# A nanobody against ribosomal protein bL21

The binder covers a surface of strands and loops on bacterial large ribosomal subunit protein bL21, including a small hydrophobic patch, an acidic turn and the end of the chain.

Target sequence: MFAIIETGGKQYRVQEGQQFKVALMDAEPGSEVSLDRVLMVGQGEDVSVGRPVLDGAAVACEVVAHGRDRKIIVFKKKRRKDYRKKQGHRQDFTALKVKSIQV

Starting nanobody: QVQLVESGGGLVQAGGTLKLSCAASGSSISDYIMAWYRQAPGKQRELVASIFSNGATLYADSVKGRFTISKDNAENTLYLRMNSLKPEDTAVYYCKASSTKRGSRHIYWGQGTQVTVSS

Folding the sequences together gives this model.
């Protein structure tokens, strides 16, 4: 079983036991969060689609950890001279683990 | 509070048909996701079929084309018509009602009805 969920303006395809990263959430590691914007649920080859959501469906997740990712910005060459500018860009995230897809 | 009572289980030969019923009381089923689950001995409980409040349905691959979930809001009853039954369909079948609103989630289970399919 998989679900398509929307949170933080992004969509995620998730299955039970899967970990995935979302925008930082105000929740403690080890707590449970429920993601209730379920756009679609699939069971094998069968699919049920919301308009825009499947009312009452939810994805229960455990908050695993919070963290930061590092982005590497690729330099764009200038006509006159190469210069090197490395920027570490960090985006805060919350790692979630899917406990169940509730249908 | 919602109470759910399954009926219609029994012993049937392979290729046979059964119709399960789940009578609900305490609240209207129109406000819930209604589902059938089953559990064979030594296995985890698995989804058979769901019917959402908007009328959309979801089936397990193993039953799609053979089983039909339906509900009657006036009778407050959920149904499962099971055609072309196989020995592997042998299980206890459970009715589930769930309601999800922001900040509140309620799940109710029936006691189950035994379905046994002989070869």
């Amino acid at each position: 079983m998989f679900a398509i969920i929307e949170t933080g303006g992004k969509q995620y395809r998730v299955q039970e036991g899967q970990q995935f990263k979302v925008a930082l959430m105000d929740a403690e590691p080890g707590s449970e969060v429920s993601l209730d914007r379920v756009l679609m649920v699939g069971q094998g080859e069968d699919v049920s689609v919301g308009r825009p959501v499947l009312d009452g469906a939810a994805v229960a997740c455990e908050v695993v950890a919070h963290g930061r990712d590092r982005k590497i910005i690729v330099f764009k060459k200038k006509r006159r001279k190469d210069y090197r500018k490395k920027q570490g860009h960090r985006q805060d995230f919350t790692a979630l683990k899917v406990k169940s897809i509730q249908v | 509070q919602v109470q759910l009572v399954e009926s219609g289980g029994g012993l049937v030969q392979a290729g046979g048909t059964l119709k399960l019923s789940c009578a609900a009381s305490g609240s209207s089923i129109s406000d819930y996701i209604m589902a059938w689950y089953r559990q064979a001995p030594g296995k985890q409980r698995e989804l058979v079929a769901s019917i959402f409040s908007n009328g959309a349905t979801l089936y397990a691959d193993s039953v799609k084309g053979r089983f039909t979930i339906s509900k009657d809001n006036a009778e407050n009853t959920l149904y499962l018509r099971m055609n072309s039954l196989k020995p592997e369909d042998t299980a206890v079948y459970y009715c589930k009602a769930s309601s999800t609103k922001r900040g509140s989630r309620h799940i109710y289970w029936g006691q189950g009805t035994q379905v046994t399919v002989s070869s």

All structures and outcomes here are model predictions, so experiments might disagree. Numbering is sequential along each chain. Mutations are always in the binder, and each mutant is made from and compared with the parent, the best design so far.

## CDR2 and CDR3 along the target's loop

Q: What is the call on Ala56Gly: keep, cut or indifferent?

A: Keep; predicted binding improves, and this mutant becomes the parent. Either residue only grazes target Ser48. Binder Ile33, Leu47 and Leu58 gain packing on target Asp55, Val103 and Gly42, respectively, while binder Leu58 leaves target Ser48 and binder Asp61 leaves target Gly44 and Glu45. This suggests a small resettling but does not clearly explain the gain.

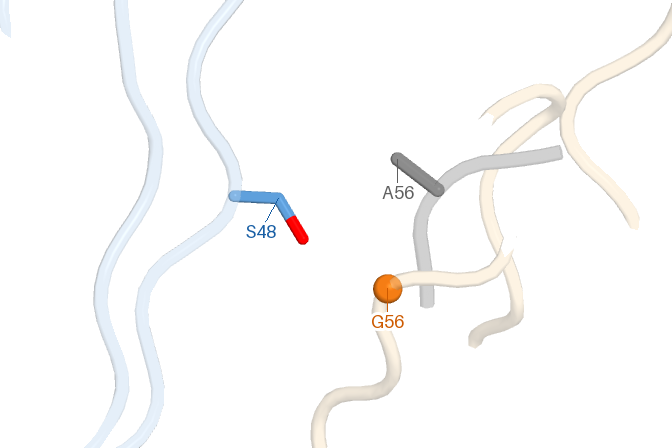
Ala56Gly beside target Ser48, with the old side chain gray, the new orange and target residues blue. These views use one predicted model apiece and draw its polar contacts as dashes; a bond that most other predictions lack is treated as absent in the text.

Q: In what direction, if any, do Ser99Arg and Ser104Pro move binding?

A: Predicted binding stays about level, and the parent stands. Arg99, like serine, only brushes target Asp55 and Gly56, and neither residue at binder position 104 makes a lasting contact.

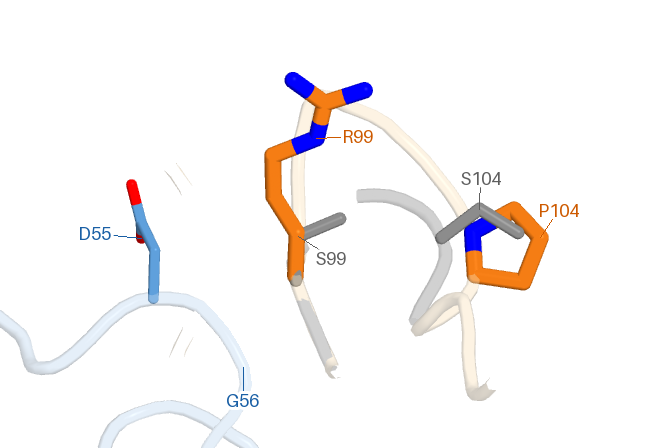
Ser99Arg and Ser104Pro, with target Asp55 and Gly56.

Q: Is the Phe52Tyr, Thr100Val mutant preferred over the parent?

A: No, the parent is predicted to bind far better. Its Phe52 rests against target Ser48, Leu54 and Val103, while its Thr100 contacts target Asp55 and hydrogen-bonds to target Gly56's backbone. The mutant cannot be placed reliably, and this pair alone cannot apportion blame.

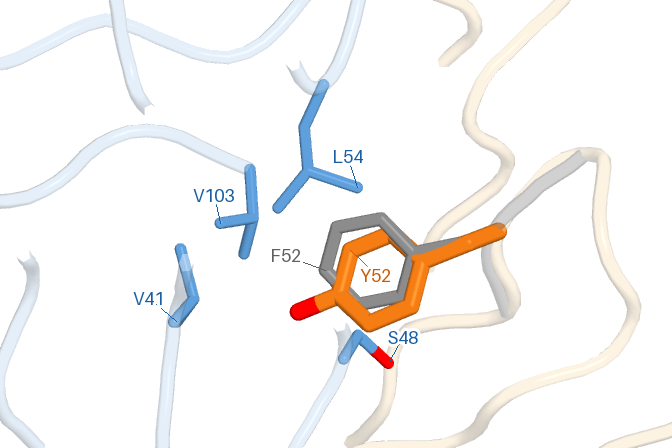
Phe52Tyr overlaid on the parent's pose, with target Ser48, Leu54 and Val103.

Q: With Asn54Asp, is the complex more or less stable?

A: About equally stable in the model, so the parent stays. Asparagine's hydrogen bond to target Val49's backbone gives way to faint contact with target Val49 and Arg51. New packing of binder Ile33 against target Leu54 may compensate.

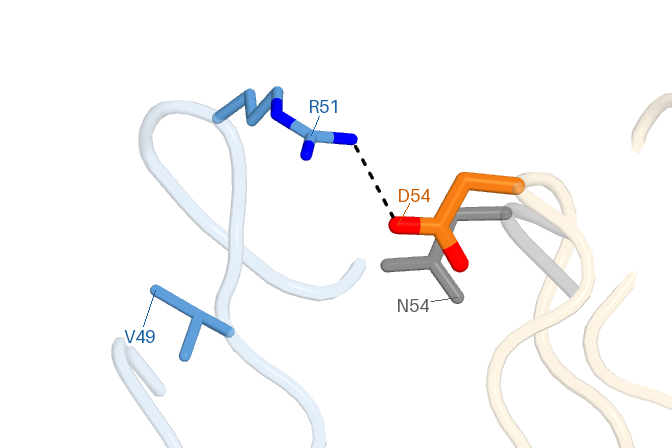
Asn54Asp near target Val49 and Arg51.

Q: Does Arg105Ala make a stronger or weaker candidate?

A: Far weaker, the prediction suggests. Arginine lies along target Gly56, Ala57 and Ala58, hydrogen-bonding to that glycine's backbone and to target Gln102. Alanine lacks both the reach and the side-chain donors, which may be why no convincing complex emerges.

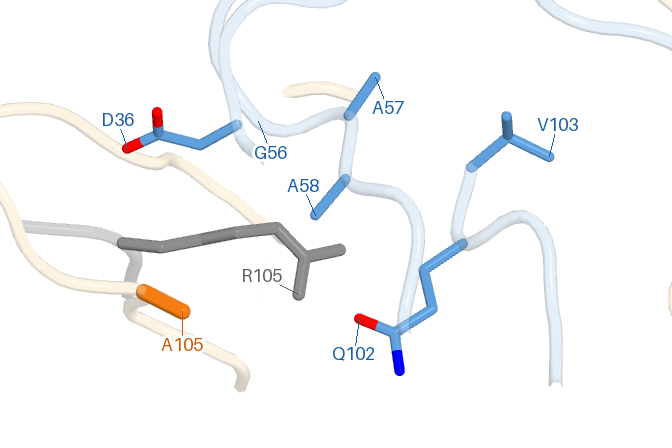
Arg105Ala, with target Gly56, Ala57, Ala58 and Gln102.

Q: Do Ala35Phe and Thr100Asn tighten or loosen the modelled complex?

A: They loosen it greatly, leaving its geometry uncertain. Binder Ala35 just reaches target Val103, and a ring may not fit there. Asparagine may also disturb threonine's contacts with target Asp55 and Gly56. Either could be responsible.

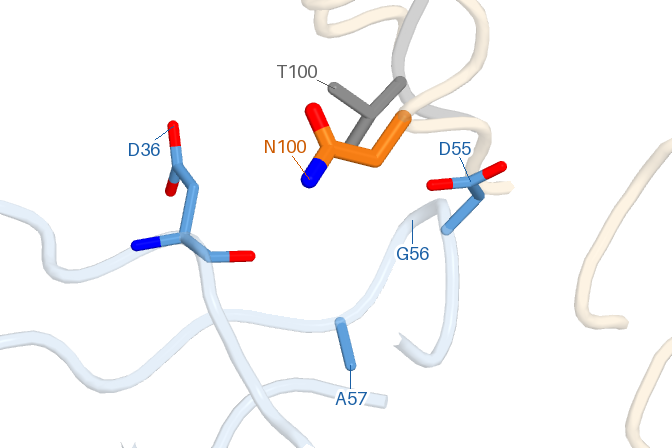
Thr100Asn overlaid on the parent's pose, with target Asp55, Gly56 and Ala57.

Q: Keep, cut or indifferent: Gly56Ser with Ser99Ile?

A: Keep; predicted binding improves greatly, and both mutations enter the parent. Where glycine only skims target Ser48, binder Ser56 hydrogen-bonds to target Val49's backbone. Binder Ile99 packs against target Gly56, which serine hardly reaches. A small hydroxyl suits exposed backbone, and a target glycine leaves room for a larger neighbour, but each mutation's share is unknown.

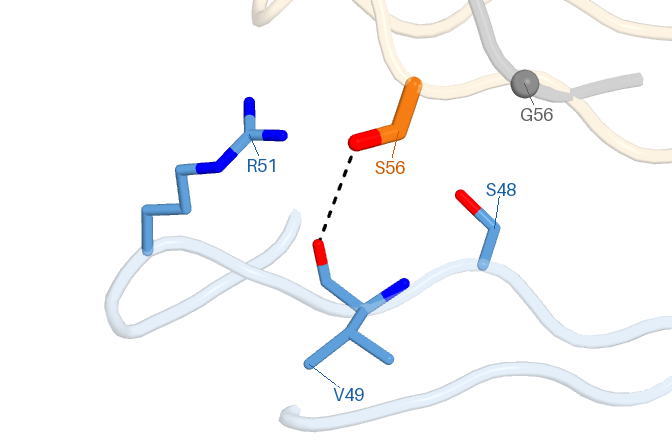
Gly56Ser, with target Ser48, Val49 and Arg51.

## The chain end and the hydrophobic patch

Q: Which way, if any, does Lys96Val move binding?

A: Sharply downward in the prediction, with no dependable binding mode. Lysine hydrogen-bonds to the backbone of target Val103, the last residue shown, where a terminal carboxylate would suit its positive charge. Valine's short, nonpolar side chain cannot make that bond.

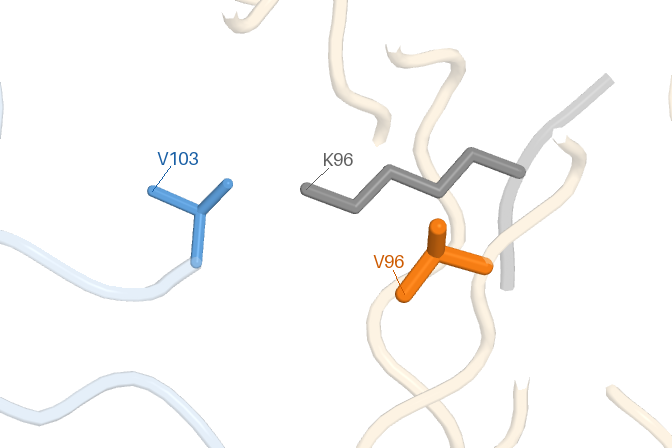
Lys96Val beside target Val103.

Q: Is Ser53Val with Ser56Pro preferable to the parent?

A: No, the parent's computed binding is far better. Binder Val53 turns a glancing contact with target Asp55 into packing and a backbone hydrogen bond, and binder Asn54 gains bonds to the backbone of target Val53 and Asp55. However, proline trades the bond to target Val49 for packing on target Leu54, and binder Phe52 shifts from target Ser48 to Ala57. The new contacts apparently cannot repay those lost.

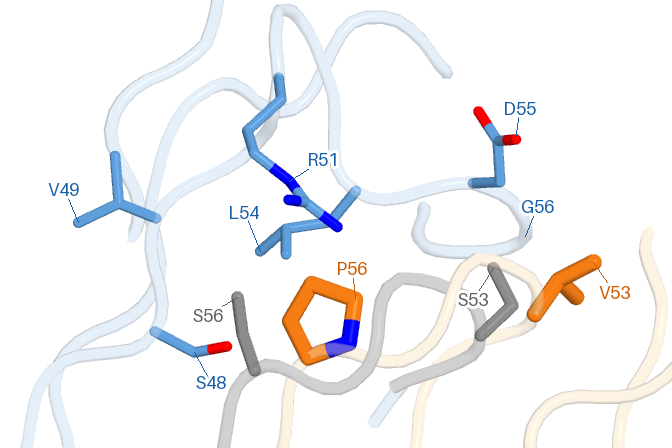
Ser56Pro and Ser53Val, with target Ser48, Val49, Leu54 and Asp55.

Q: If Phe52Leu and Ile99Leu go in, is the complex more or less stable?

A: Much less stable, by prediction. Leu52 keeps target Ser48 and Leu54 but loses Val103, and Leu99 loses isoleucine's packing against target Gly56. Binder Leu58 exchanges target Val47 for Val103, and binder Tyr59 loses its backbone bond to target Asp46. Shape seems to matter even among hydrophobic residues.

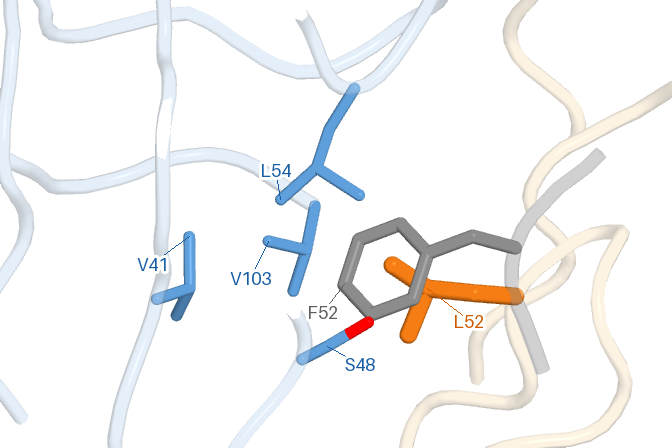
Phe52Leu, with target Val41, Ser48, Leu54 and Val103.

Q: Is the Phe52Val mutant a stronger or weaker candidate?

A: Weaker, it seems from the model. Valine retains target Ser48 and Leu54 but misses Val103. This single mutation suggests that the ring's value lies in spanning the patch.

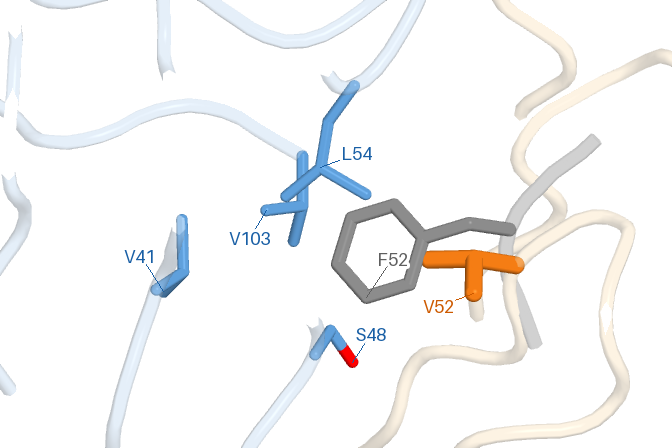
Phe52Val, with target Val41, Ser48, Leu54 and Val103.

Q: Does Thr100Ile tighten or loosen the modelled complex?

A: It loosens it severely, and no trustworthy arrangement remains. In this parent, Thr100 bonds backbone to backbone with target Gly56, rests on target Ala58 and hydrogen-bonds to target Gln102. Isoleucine keeps the branching but replaces the hydroxyl with nonpolar bulk, probably a poor match here.

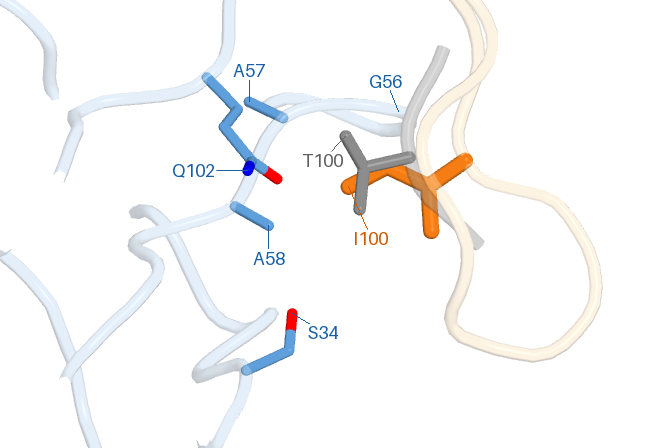
Thr100Ile overlaid on the parent's pose, with target Gly56, Ala58 and Gln102.

Q: What is the call on Phe52Trp: keep, cut or indifferent?

A: Cut; predicted binding worsens greatly, and the binder finds no clear seat. The larger indole probably overfills phenylalanine's space among target Ser48, Leu54 and Val103.

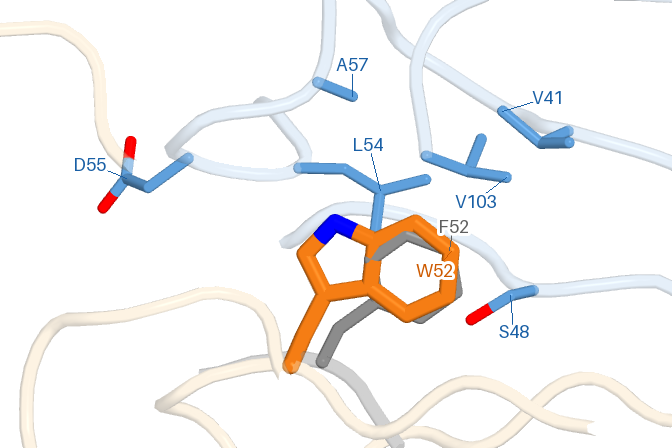
Phe52Trp, with target Ser48, Leu54, Ala57 and Val103.

Q: In what direction, if any, does Ser98Phe move binding?

A: Steeply downward, as computed. Serine hydrogen-bonds to target Val103's backbone, whereas phenylalanine leans on target Gln102. Binder Arg105 gains a salt bridge to target Glu32, but the new contacts appear not to replace the hold on the chain end.

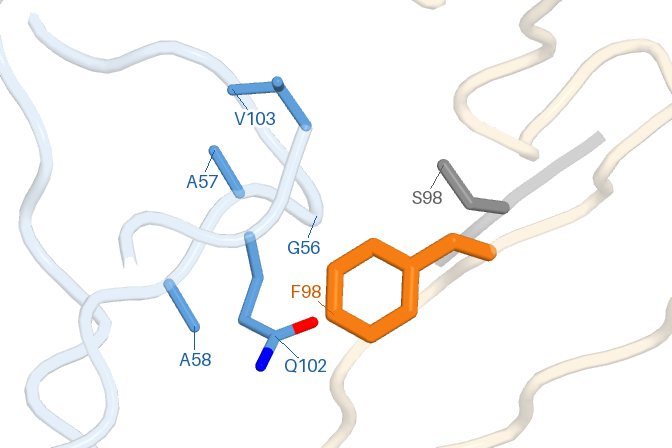
Ser98Phe near target Gln102 and Val103.

## From the acidic turn back to the loop

Q: Is Tyr59Leu with Lys96Ile preferred over the parent?

A: No, the parent is expected to bind far better, and the mutant's placement is unresolved. Binder Tyr59 bonds to target Asp46 through its backbone, which leucine could also do. Isoleucine cannot reproduce lysine's bond to target Val103, echoing Lys96Val, though Tyr59Leu may contribute too.

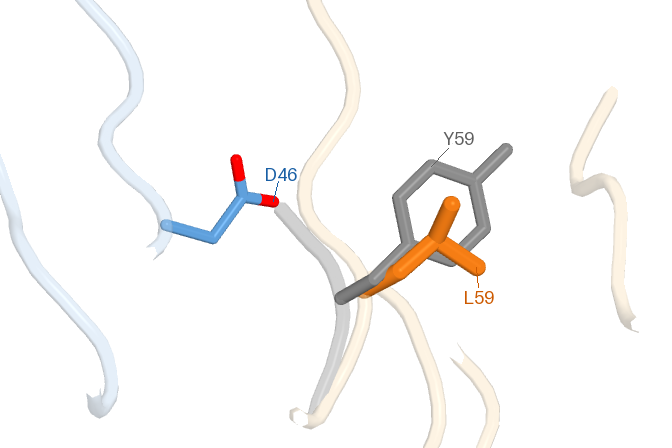
Tyr59Leu overlaid on the parent's pose, with target Asp46.

Q: With Phe52Tyr alone, is the complex more or less stable?

A: Far less stable in the model, with no settled geometry. Tyrosine adds only a hydroxyl to the ring lying against target Ser48, Leu54 and Val103. That group may crowd the patch or be buried without a partner.

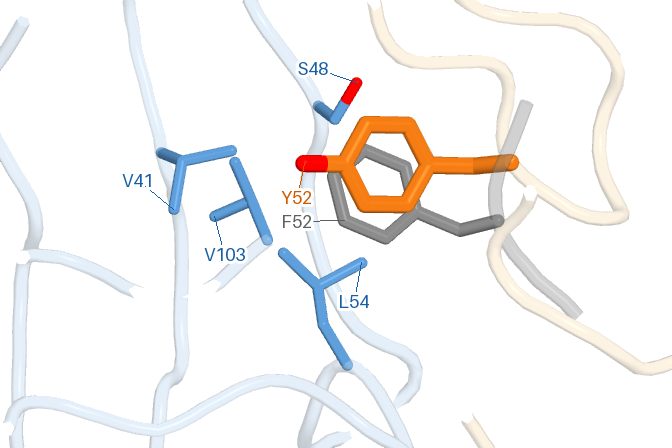
Phe52Tyr, with target Val41, Ser48, Leu54 and Val103.

Q: Does Phe52Tyr with Ser53Glu make a stronger or weaker candidate?

A: Far weaker, it appears, with no reliable predicted complex. Binder Ser53 grazes target Asp55, which might repel glutamate, but Phe52Tyr alone already suffices for a large loss.

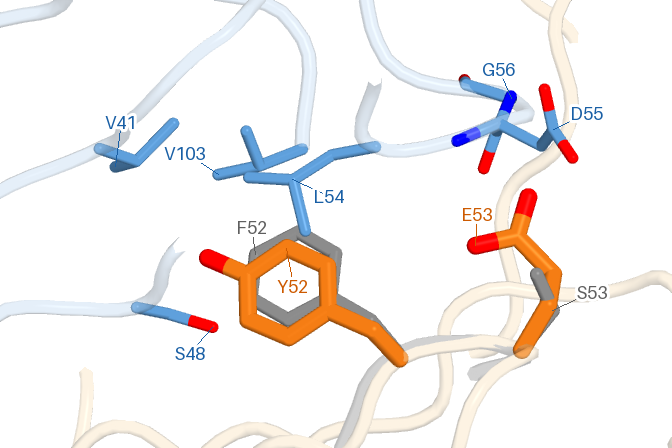
Phe52Tyr and Ser53Glu overlaid on the parent's pose, with target Leu54, Asp55 and Val103.

Q: Does Thr57Ser tighten or loosen the modelled complex?

A: It loosens it. Threonine lightly touches target Asp46, Val47 and Ser48, and serine only Asp46. Such faint contacts do not readily explain the loss.

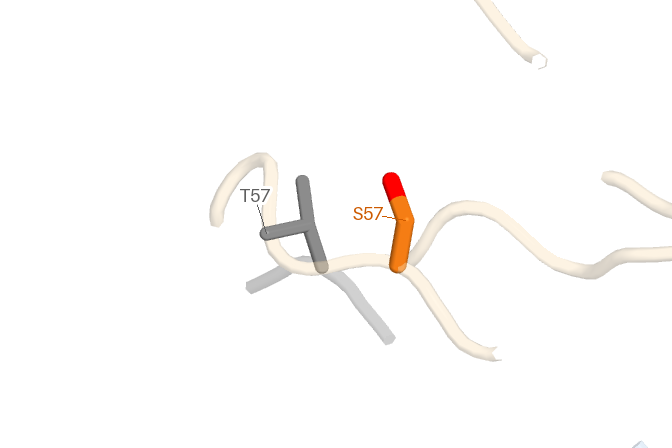
Thr57Ser, with no target residue near enough to draw.

Q: Keep, cut or indifferent: Ser98Gly with Thr100Asp?

A: Cut; predicted binding is far worse. Gly98 loses the bond to target Val103 and only skims target Asp55 and Gly56. Asp100 gives up threonine's contacts with target Gly56, Ala58 and Gln102, lying instead against target Asp55 and near Asp36. Lost bonds and charge repulsion may both contribute.

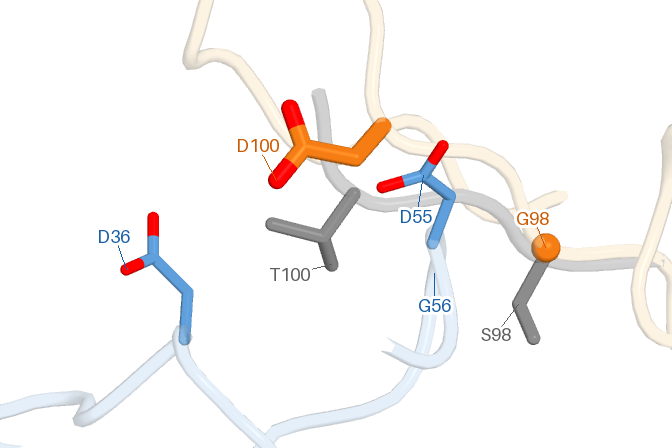
Thr100Asp and Ser98Gly, with the parent overlaid on the new pose, near target Asp36, Asp55 and Gly56.

## The whole interface

The best design is the Gly56Ser, Ser99Ile mutant. It differs from the start by Ala56Ser and Ser99Ile and is predicted to bind far better, with a confidently modelled interface.

Final sequence: QVQLVESGGGLVQAGGTLKLSCAASGSSISDYIMAWYRQAPGKQRELVASIFSNGSTLYADSVKGRFTISKDNAENTLYLRMNSLKPEDTAVYYCKASITKRGSRHIYWGQGTQVTVSS

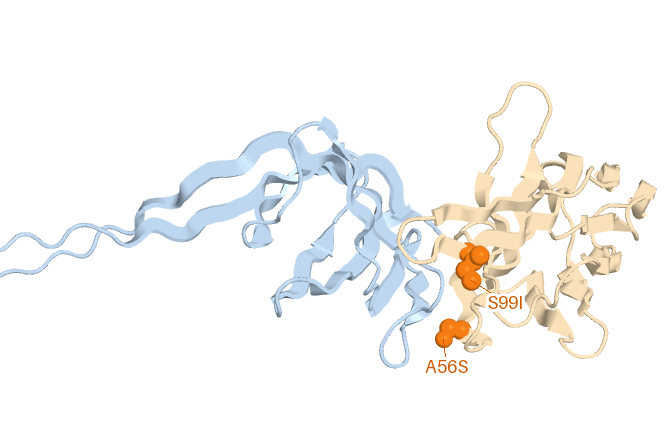
The final complex, with the target pale blue, the binder pale orange and the Ala56Ser and Ser99Ile side chains as orange spheres.

The predictions favor a closely fitted hydrophobic centre surrounded by hydrogen bonds to target backbone. Binder Phe52 spans the patch, flanked by binder Ile33 and Leu58, while binder Tyr59, Asp61 and Lys64 hold the acidic turn. None of those five supporting residues is tested alone.

At the target's chain end, the model favors binder Lys96 and Ser98 as hydrogen-bond donors, with small, polar Thr100 and long Arg105 near target Gln102. It also favors a small hydroxyl at binder position 56 paired with branched, hydrophobic isoleucine at 99, and threonine over serine at 57. In the binder, the predictions argue against shrinking, enlarging or hydroxylating Phe52, replacing those donors with nonpolar groups, and probably placing negative charge near target Asp36 and Asp55.